The starting design was a nanobody (VHH) modelled against a VOC domain-containing protein.

Target sequence: MTARGSAASIAPHTPCSHPLGRIAMLHHLSLGVSAIDTSVTFYDAVLGALGYVRVWSDLAPGTDDQAVGYGWAGGGDKLALKQSTAVPLAAGAGFHLAFSAASTAAVDAFYAAALQYGGRCNGAPGLRPDYGDDYYAAFVIDPDGHRIEAVHNQPAG

Starting nanobody: QLQLVESGGGLVQAGGSMRLSCAASGTISGYKMGWHRQAPGKQRELVAKIKGDKAYYDDSVKGRFTISRDNTKNTVYLQMNSLKVEDTAVYYCAALDLEYNRPLYWGQGTQVTVSS

Predicted starting complex, target first:
């Protein structure tokens, strides 16, 4: 999963001339949630199905700024959830967040977990040929109305 | 660009006490400061944080641990009393964004091992 970082292996005597090297475009995302304990249960399950883990958490009682972060084990968070009293929390139509899945089985598991833990269907797992020949995805809505997707999009060899 | 360096960890018997320190390379008054811990096979979980003059604790350590900070020395402390085997973990100092409570900077961690 680090192929994008390999462009930085420049010969030792060449000055670094690539300030826009192989860094990820999206450093991280943050979503507001109305009940963080509910959201942690949901996202542990749906992101766990995709192989992502909660990498840090702050669930201290008595504060209004509880938060957790998700990413790869041993890495920094790429998605944070923040307890929020503000409304509205979800951006609505036109926004969604798509997570990479390593297999169609992971997409199926993501979808099943979402329905089990308080999400709603927004598109059952299946091929989406209009997005590409191997685009296999599922779409769900989280407990706060955030639209999310898991996608496996590996070209056939 | 803020660097955080923890110290004070080590081996201690259950029931004992230990004080961790976190030295920052610059001004900490603009951050919430916190301690997280990570036991083997678990995520990094908040133990204590301090924002302004108020401290907040995980229920598992409340009454036993005390977080404090000295903004003039750019240092954060965690006093740990009545230690239990379950407190065994790597302890990380963190500087958190004031508005979003996202950890912006982490220390390298210091091991605390509580033996029975």
């Amino acid at each position: 999963m680090t192929a994008r970082g390999s462009a930085a292996s420049i010969a030792p005597h060449t000055p670094c001339s690539h300030p826009l090297g192989r860094i990820a475009m999206l450093h991280h995302l943050s979503l507001g949630v109305s009940a963080i304990d509910t959201s942690v249960t949901f996202y542990d399950a749906v992101l766990g199905a995709l192989g992502y883990v909660r990498v840090w958490s702050d669930l201290a009682p008595g504060t209004d700024d509880q938060a957790v972060g998700y990413g790869w084990a041993g890495g920094g968070d790429k998605l944070a959830l923040k307890q929020s009293t503000a409304v509205p929390l979800a951006a609505g139509a036109g926004f969604h967040l798509a997570f990479s899945a390593a297999s169609t089985a992971a997409v199926d598991a993501f979808y099943a977990a979402a329905l089990q833990y308080g999400g709603r269907c927004n598109g059952a797992p299946g091929l989406r040929p209009d997005y590409g020949d191997d685009y296999y995805a599922a779409f769900v809505i989280d407990p706060d109305g955030h639209r999310i997707e898991a996608v496996h999009n590996q070209p056939a060899g | 660009q803020l660097q955080l360096v923890e110290s004070g960890g080590g081996l201690v018997q259950a029931g004992g006490s230990m004080r961790l320190s976190c030295a920052a390379s610059g001004t900490i008054s603009g951050y919430k400061m916190g301690w997280h811990r990570q036991a083997p096979g678990k995520q990094r979980e908040l133990v204590a944080k301090i924002k302004g003059d108020k401290a907040y604790y995980d229920d598992s350590v409340k009454g036993r641990f005390t977080i404090s900070r000295d903004n003039t020395k750019n240092t954060v402390y965690l006093q740990m009393n009545s230690l239990k085997v379950e407190d065994t973990a790597v302890y990380y100092c963190a500087a958190l964004d004031l508005e979003y409570n996202r950890p912006l900077y982490w220390g390298q961690g210091t091991q605390v091992t509580v033996s029975s």

Every structure and binding outcome here is a prediction drawn from a modelled interface, and none was measured. Residues are numbered sequentially along each chain, without an antibody numbering scheme.

The nanobody's framework lay along a target strand, with binder R44 and L46 pairing backbone to backbone with target S57. Binder R44, P103 and W106 gathered around target W56. Three binder lysines, K32, K49 and K51, faced an acidic patch formed by target D58, D64 and D65, while CDR3 reached across to target H28, D77 and K82. Each variant was made from, and compared with, the best design so far, called the parent sequence. Substitutions always refer to the binder.

## Y57F, N101H and R102L

In CDR2, Y57 grazed target A60 and P61. In CDR3, N101 hydrogen-bonded to target D58 and the D65 backbone, while R102 lay against target H28 and formed a salt bridge with D77. Replacing all three left predicted binding about level. F57 stayed peripheral, H101 hydrogen-bonded to target D65, and L102 settled against target W56, A80 and K82. The new packing may have offset the lost polar contacts.

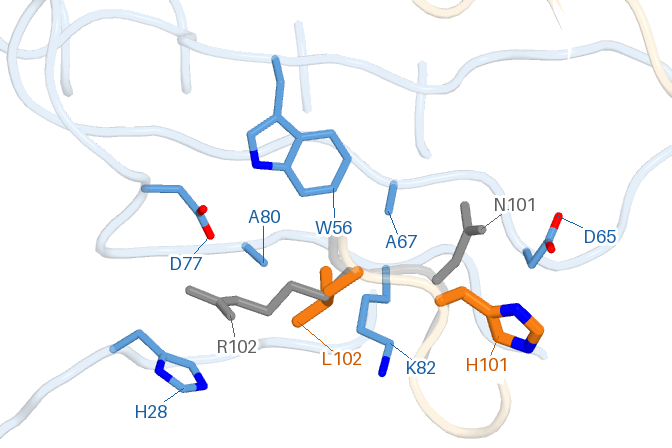
R102L and N101H near target H28, W56, D65, D77 and K82, with old side chains in gray, new ones in orange and target residues in blue. These views use one predicted model apiece and draw its polar contacts as dashes; a bond that most other predictions lack is treated as absent in the text.

## P103F

P103 in CDR3 rested on target W56. Phenylalanine brought neither a predicted gain nor a loss. Its ring met target H28 instead, and other contacts shifted: binder K32 gained a salt bridge with target D58, while binder N101 lost its hydrogen bond to that residue. The interface appeared to absorb the larger group by trading contacts.

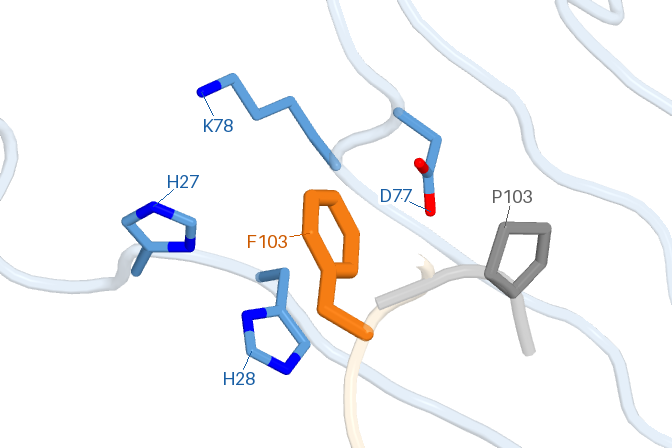
P103F near target H27, H28, D77 and K78, with the old binder laid onto the new pose.

## Y57F

This variant removed only the hydroxyl of Y57, at the fringe of target A60 and P61. The prediction was essentially unchanged. Phenylalanine made the same glancing contact, suggesting that the hydroxyl contributed little.

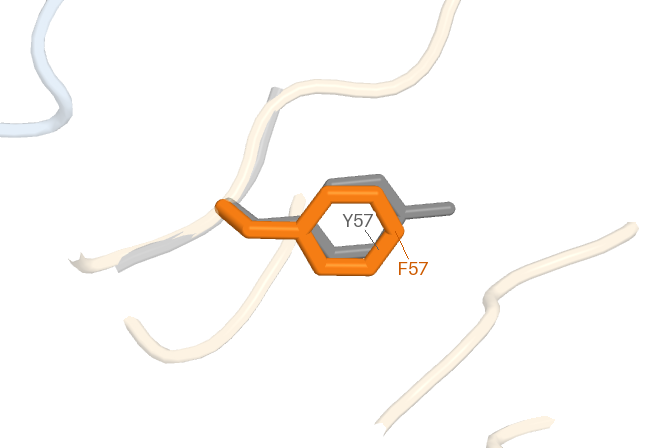
Y57F, with no target residue close enough to be drawn.

## K51Y, L96N and N101H

K51 in CDR2 formed salt bridges with target D64 and D65. In CDR3, L96 brushed target D58, and N101 hydrogen-bonded to target D58 and D65. Together the substitutions produced a large predicted loss, and the binder could not be placed reliably. Removing a positive charge from the acidic patch is a plausible cause, particularly as N101H had been tolerated in another combination, but no single substitution could be blamed.

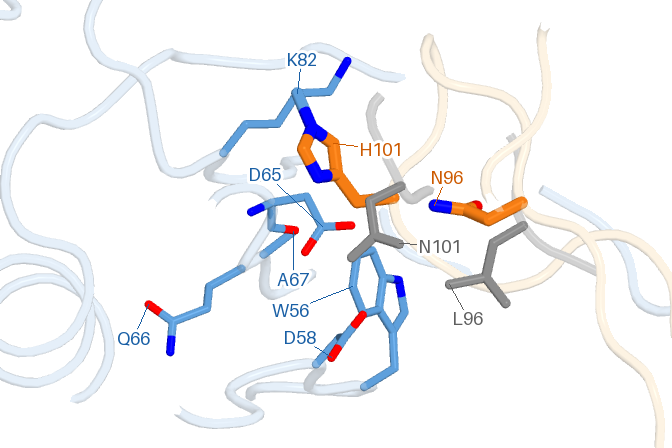
N101H and L96N near target W56, D58, D65 and K82.

## Y56F

Binder Y56 in CDR2 leaned on the target loop at G62 and T63. With phenylalanine there, predicted binding held steady. Both contacts survived, so the ring probably supplied the packing without help from the hydroxyl.

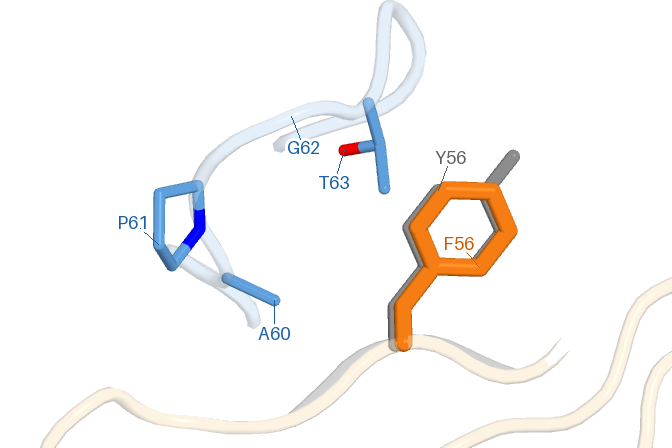
Y56F beside target A60, P61, G62 and T63.

## K49Y, Y57L and L96Y

K49 in CDR2 bridged target D58 and D65 and lay against T63. Y57 had only light contact with target A60 and P61, as L96 did with target D58. The predicted loss was large, and no dependable pose emerged. Losing the lysine's charge may have been responsible, though crowding by two new tyrosines was also possible.

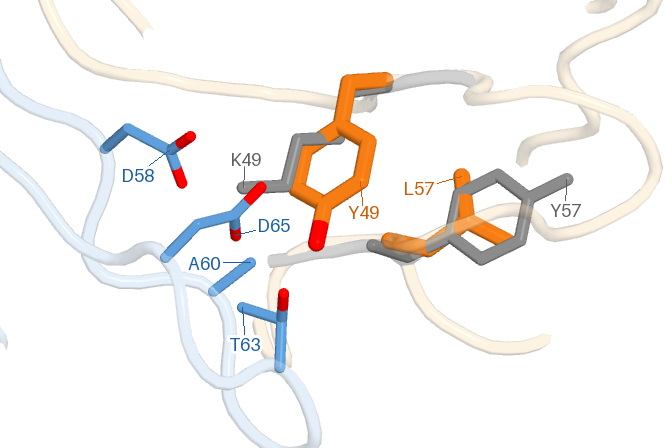
K49Y and Y57L near target D58, A60, T63 and D65, with the variant laid onto the earlier design's pose.

## E99L

E99 in CDR3 hydrogen-bonded through its backbone to target K82. Leucine was predicted to be neutral. The bond persisted, as expected of a main-chain contact, and the glutamate's charge seemed dispensable.

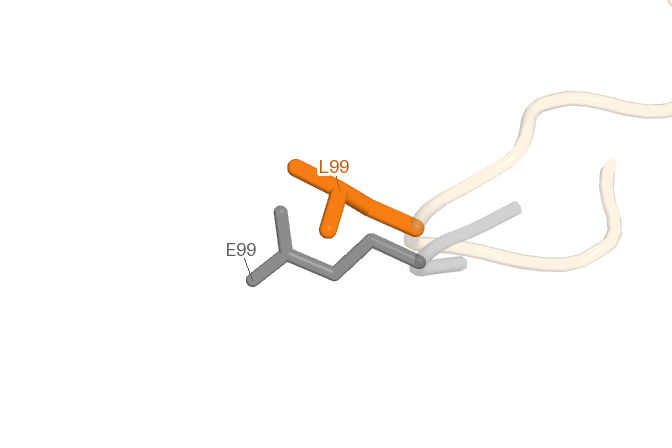
E99L, with no target residue within drawing range.

## L96R

L96 offered only a marginal, nonpolar contact to target D58. Arginine gave a predicted gain, and this variant replaced the starting design as the parent sequence. R96 pressed against target D58 and formed a salt bridge with it. Elsewhere, binder Q43 gained hydrogen bonds to target S57, and binder Y100 lost its packing against target K82. A long, positive side chain probably suited this position because it could reach a carboxylate that leucine could not pair with.

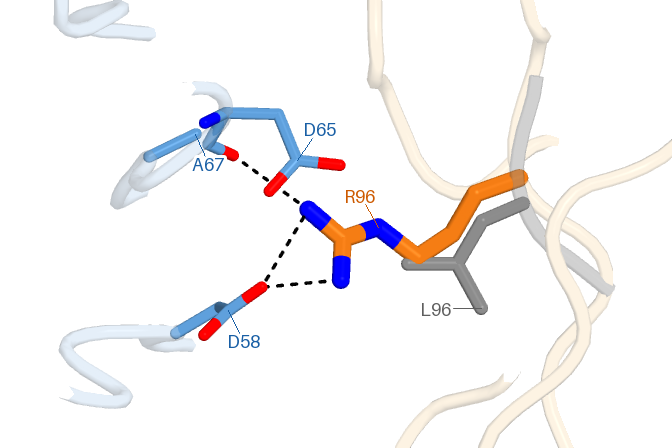
L96R beside target D58, D65 and A67.

## L98K

L98 in CDR3 had no lasting contact with the target. A predicted gain followed its replacement with lysine, which joined R96 in the parent sequence. K98 made no persistent contact either, although binder K51 now nestled against target D65 and binder R102 against target W56. The benefit was presumably indirect, perhaps through loop shape or longer-range attraction to the acidic patch.

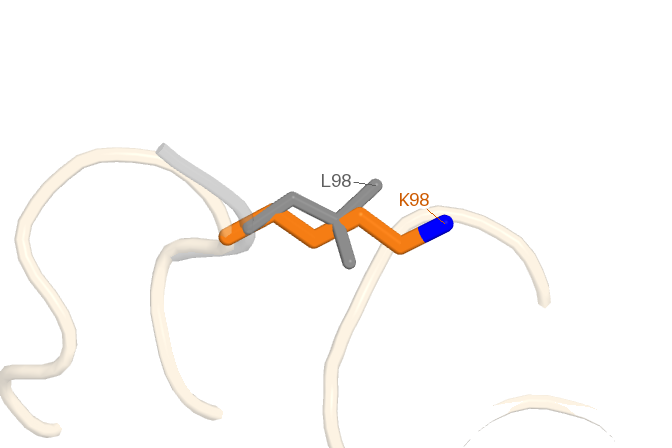
L98K, with no target residue near enough to appear.

## L104A

L104, also in CDR3, did not consistently touch the target. Trimming it to alanine made no appreciable difference to the prediction. A104 likewise stayed out of the interface, and binder R102 lost its contact with target W56 at no evident cost.

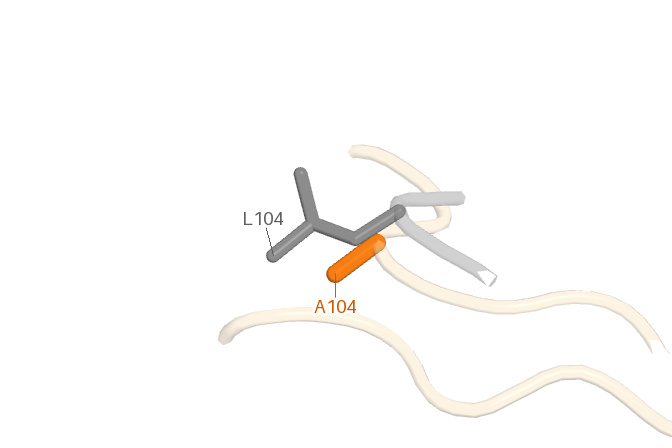
L104A, with no target residue close enough to be shown.

## P103V

Valine replaced the proline that sat against target W56. Predicted binding matched that of the parent sequence. V103 kept the contact, while binder N101 and R102 lost their packing against target D65 and W56, respectively. Proline's rigid ring therefore seemed unnecessary here.

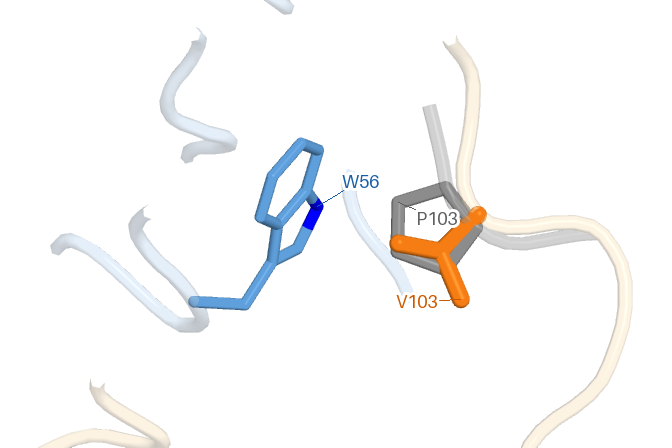
P103V beside target W56.

## K49L

In the parent sequence, K49 formed salt bridges with target D58 and D65 and a hydrogen bond with T63. Leucine alone caused a large predicted loss. No trustworthy pose remained to inspect, but a nonpolar side chain could supply none of those bonds and probably left the aspartates without a central partner.

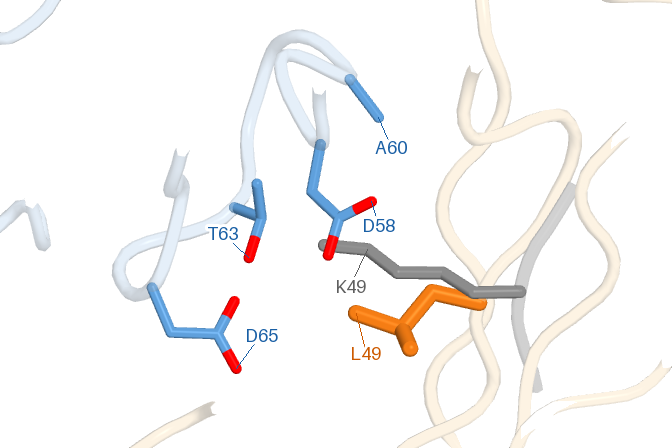
K49L near target D58, A60, T63 and D65.

## R102K

R102 touched target H28 and W56 and paired with D77. Exchanging it for lysine led to a predicted loss. K102 kept the target H28 contact and D77 salt bridge but no longer met W56, and binder N101 lost its packing against target D65. Positive charge alone was apparently insufficient. The same contacts had vanished harmlessly with P103V, so they did not explain the result; arginine's broad, flat end may simply have fitted better.

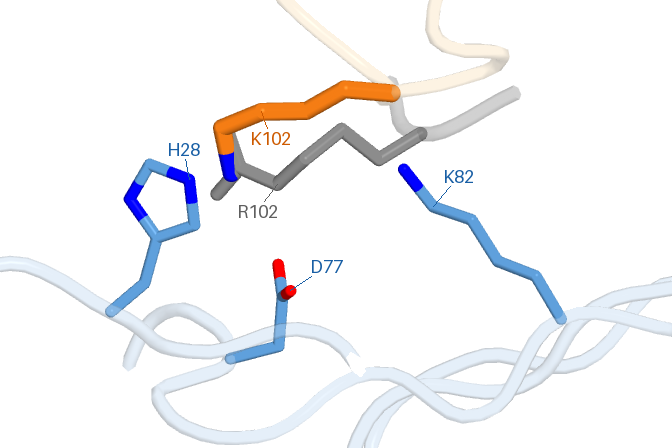
R102K near target H28, D77 and K82, with the old binder laid onto the new pose.

## K49N

This substitution put a short, polar side chain where lysine had engaged target D58, T63 and D65. The result was a large predicted loss. N49 managed only a hydrogen bond to target D58, and binder Q43 lost contacts along the target strand. A new salt bridge from binder K32 to target D58 did not compensate. Taken with K49L, this suggested that the position needed lysine's charge and reach together.

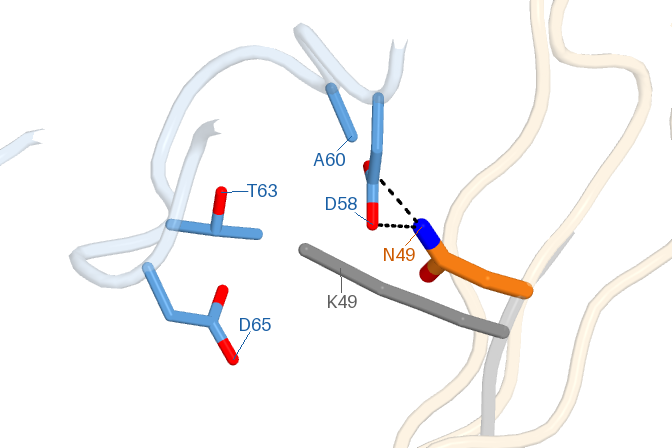
K49N near target D58, A60, T63 and D65.

## Y56W, R96N and P103E

Binder Y56 rested on target T63, R96 engaged target D58 and the D65 backbone, and P103 met target W56. The combination suffered a large predicted loss, leaving the binding pose uncertain. Removing a positive charge and adding a negative one probably worked against this acidic site, although the bulkier tryptophan could also have contributed.

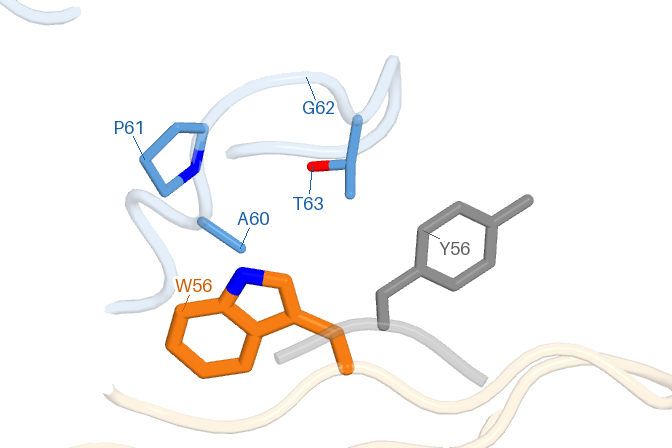
Y56W beside target A60, P61, G62 and T63.

## R102A

Alanine removed most of the side chain that had contacted target H28, W56 and D77. This registered as a predicted loss. A102 retained only the contact with target W56. Since lysine also fell short, while leucine had been tolerated alongside other substitutions, the extent and shape of packing may have mattered more here than charge.

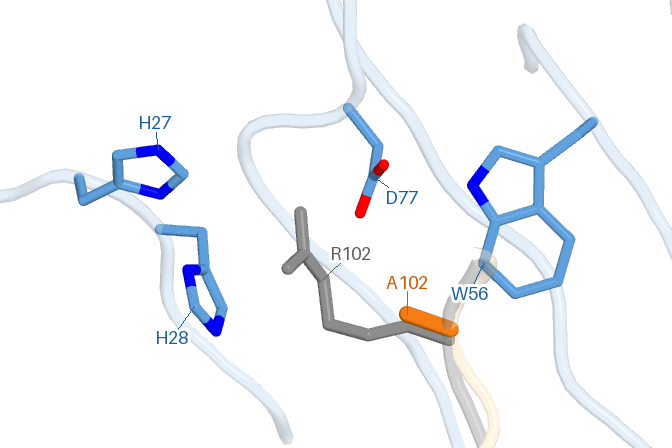
R102A near target H27, H28, W56 and D77.

## N101G

N101 lay against target D65 in the parent sequence. Removing its side chain left the prediction about where it was. G101 only skimmed target W56 and A67, which suggested that the asparagine had added little.

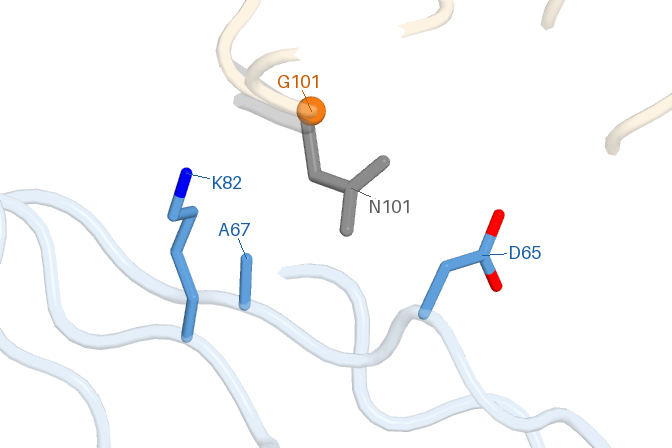
N101G near target D65, A67 and K82.

## G30D, D53G and P103M

Neither G30 in CDR1 nor D53 in CDR2 made regular contact with the target, while P103 sat on target W56. The three substitutions yielded a predicted gain and were carried forward. D30 and G53 remained outside the interface, and M103 kept the contact with target W56. Binder N101 and R102 again lost their packing against target D65 and W56. Flexible methionine may have fitted the tryptophan better, but the contacts did not settle which substitution helped.

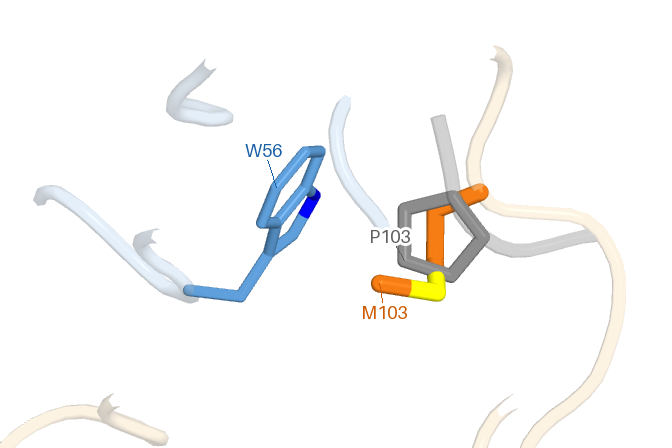
P103M beside target W56.

## The resulting design

The best design carried G30D, D53G, L96R, L98K and P103M. It showed a large predicted gain over the start, and its interface was modelled with confidence.

Final nanobody: QLQLVESGGGLVQAGGSMRLSCAASGTISDYKMGWHRQAPGKQRELVAKIKGGKAYYDDSVKGRFTISRDNTKNTVYLQMNSLKVEDTAVYYCAARDKEYNRMLYWGQGTQVTVSS

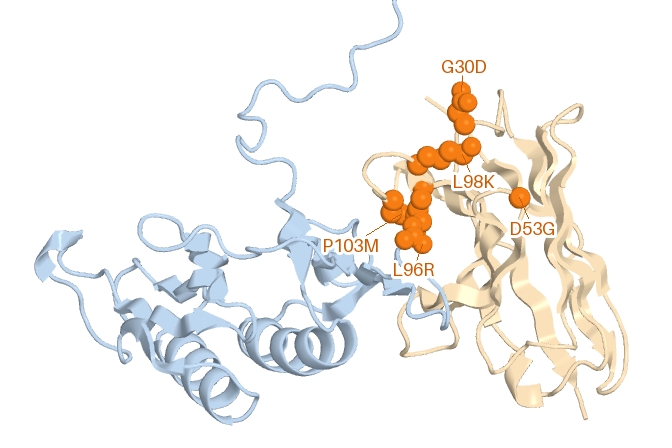
The whole final complex, with the target in pale blue, the binder in pale orange and side chains that differ from the start as orange spheres.

## What the predictions favored

Above all, the predictions favored long, positive side chains facing target D58, D64 and D65. The evidence was clearest for binder K49 and R96, each tested by single substitution. Binder K32 and K51 also formed salt bridges there but were never changed alone, and K98 helped without a stable contact.

Framework residues H36, Q43, R44, L46 and W106 held the target strand around W56 and S57 in the final model, though none was varied. Nearby, binder position 103 accepted several nonpolar side chains, with methionine in the best design. Arginine was favored over lysine or alanine at binder position 102, where it ended up packed against and hydrogen-bonded to target H28, without the D77 salt bridge.

Binder positions 56, 57, 99, 101 and 104 each tolerated a single substitution without benefit. The changes to avoid, on these predictions, were neutral replacements for K49, lysine or alanine in place of R102, and combinations that stripped positive charge from the surface facing the target's aspartates.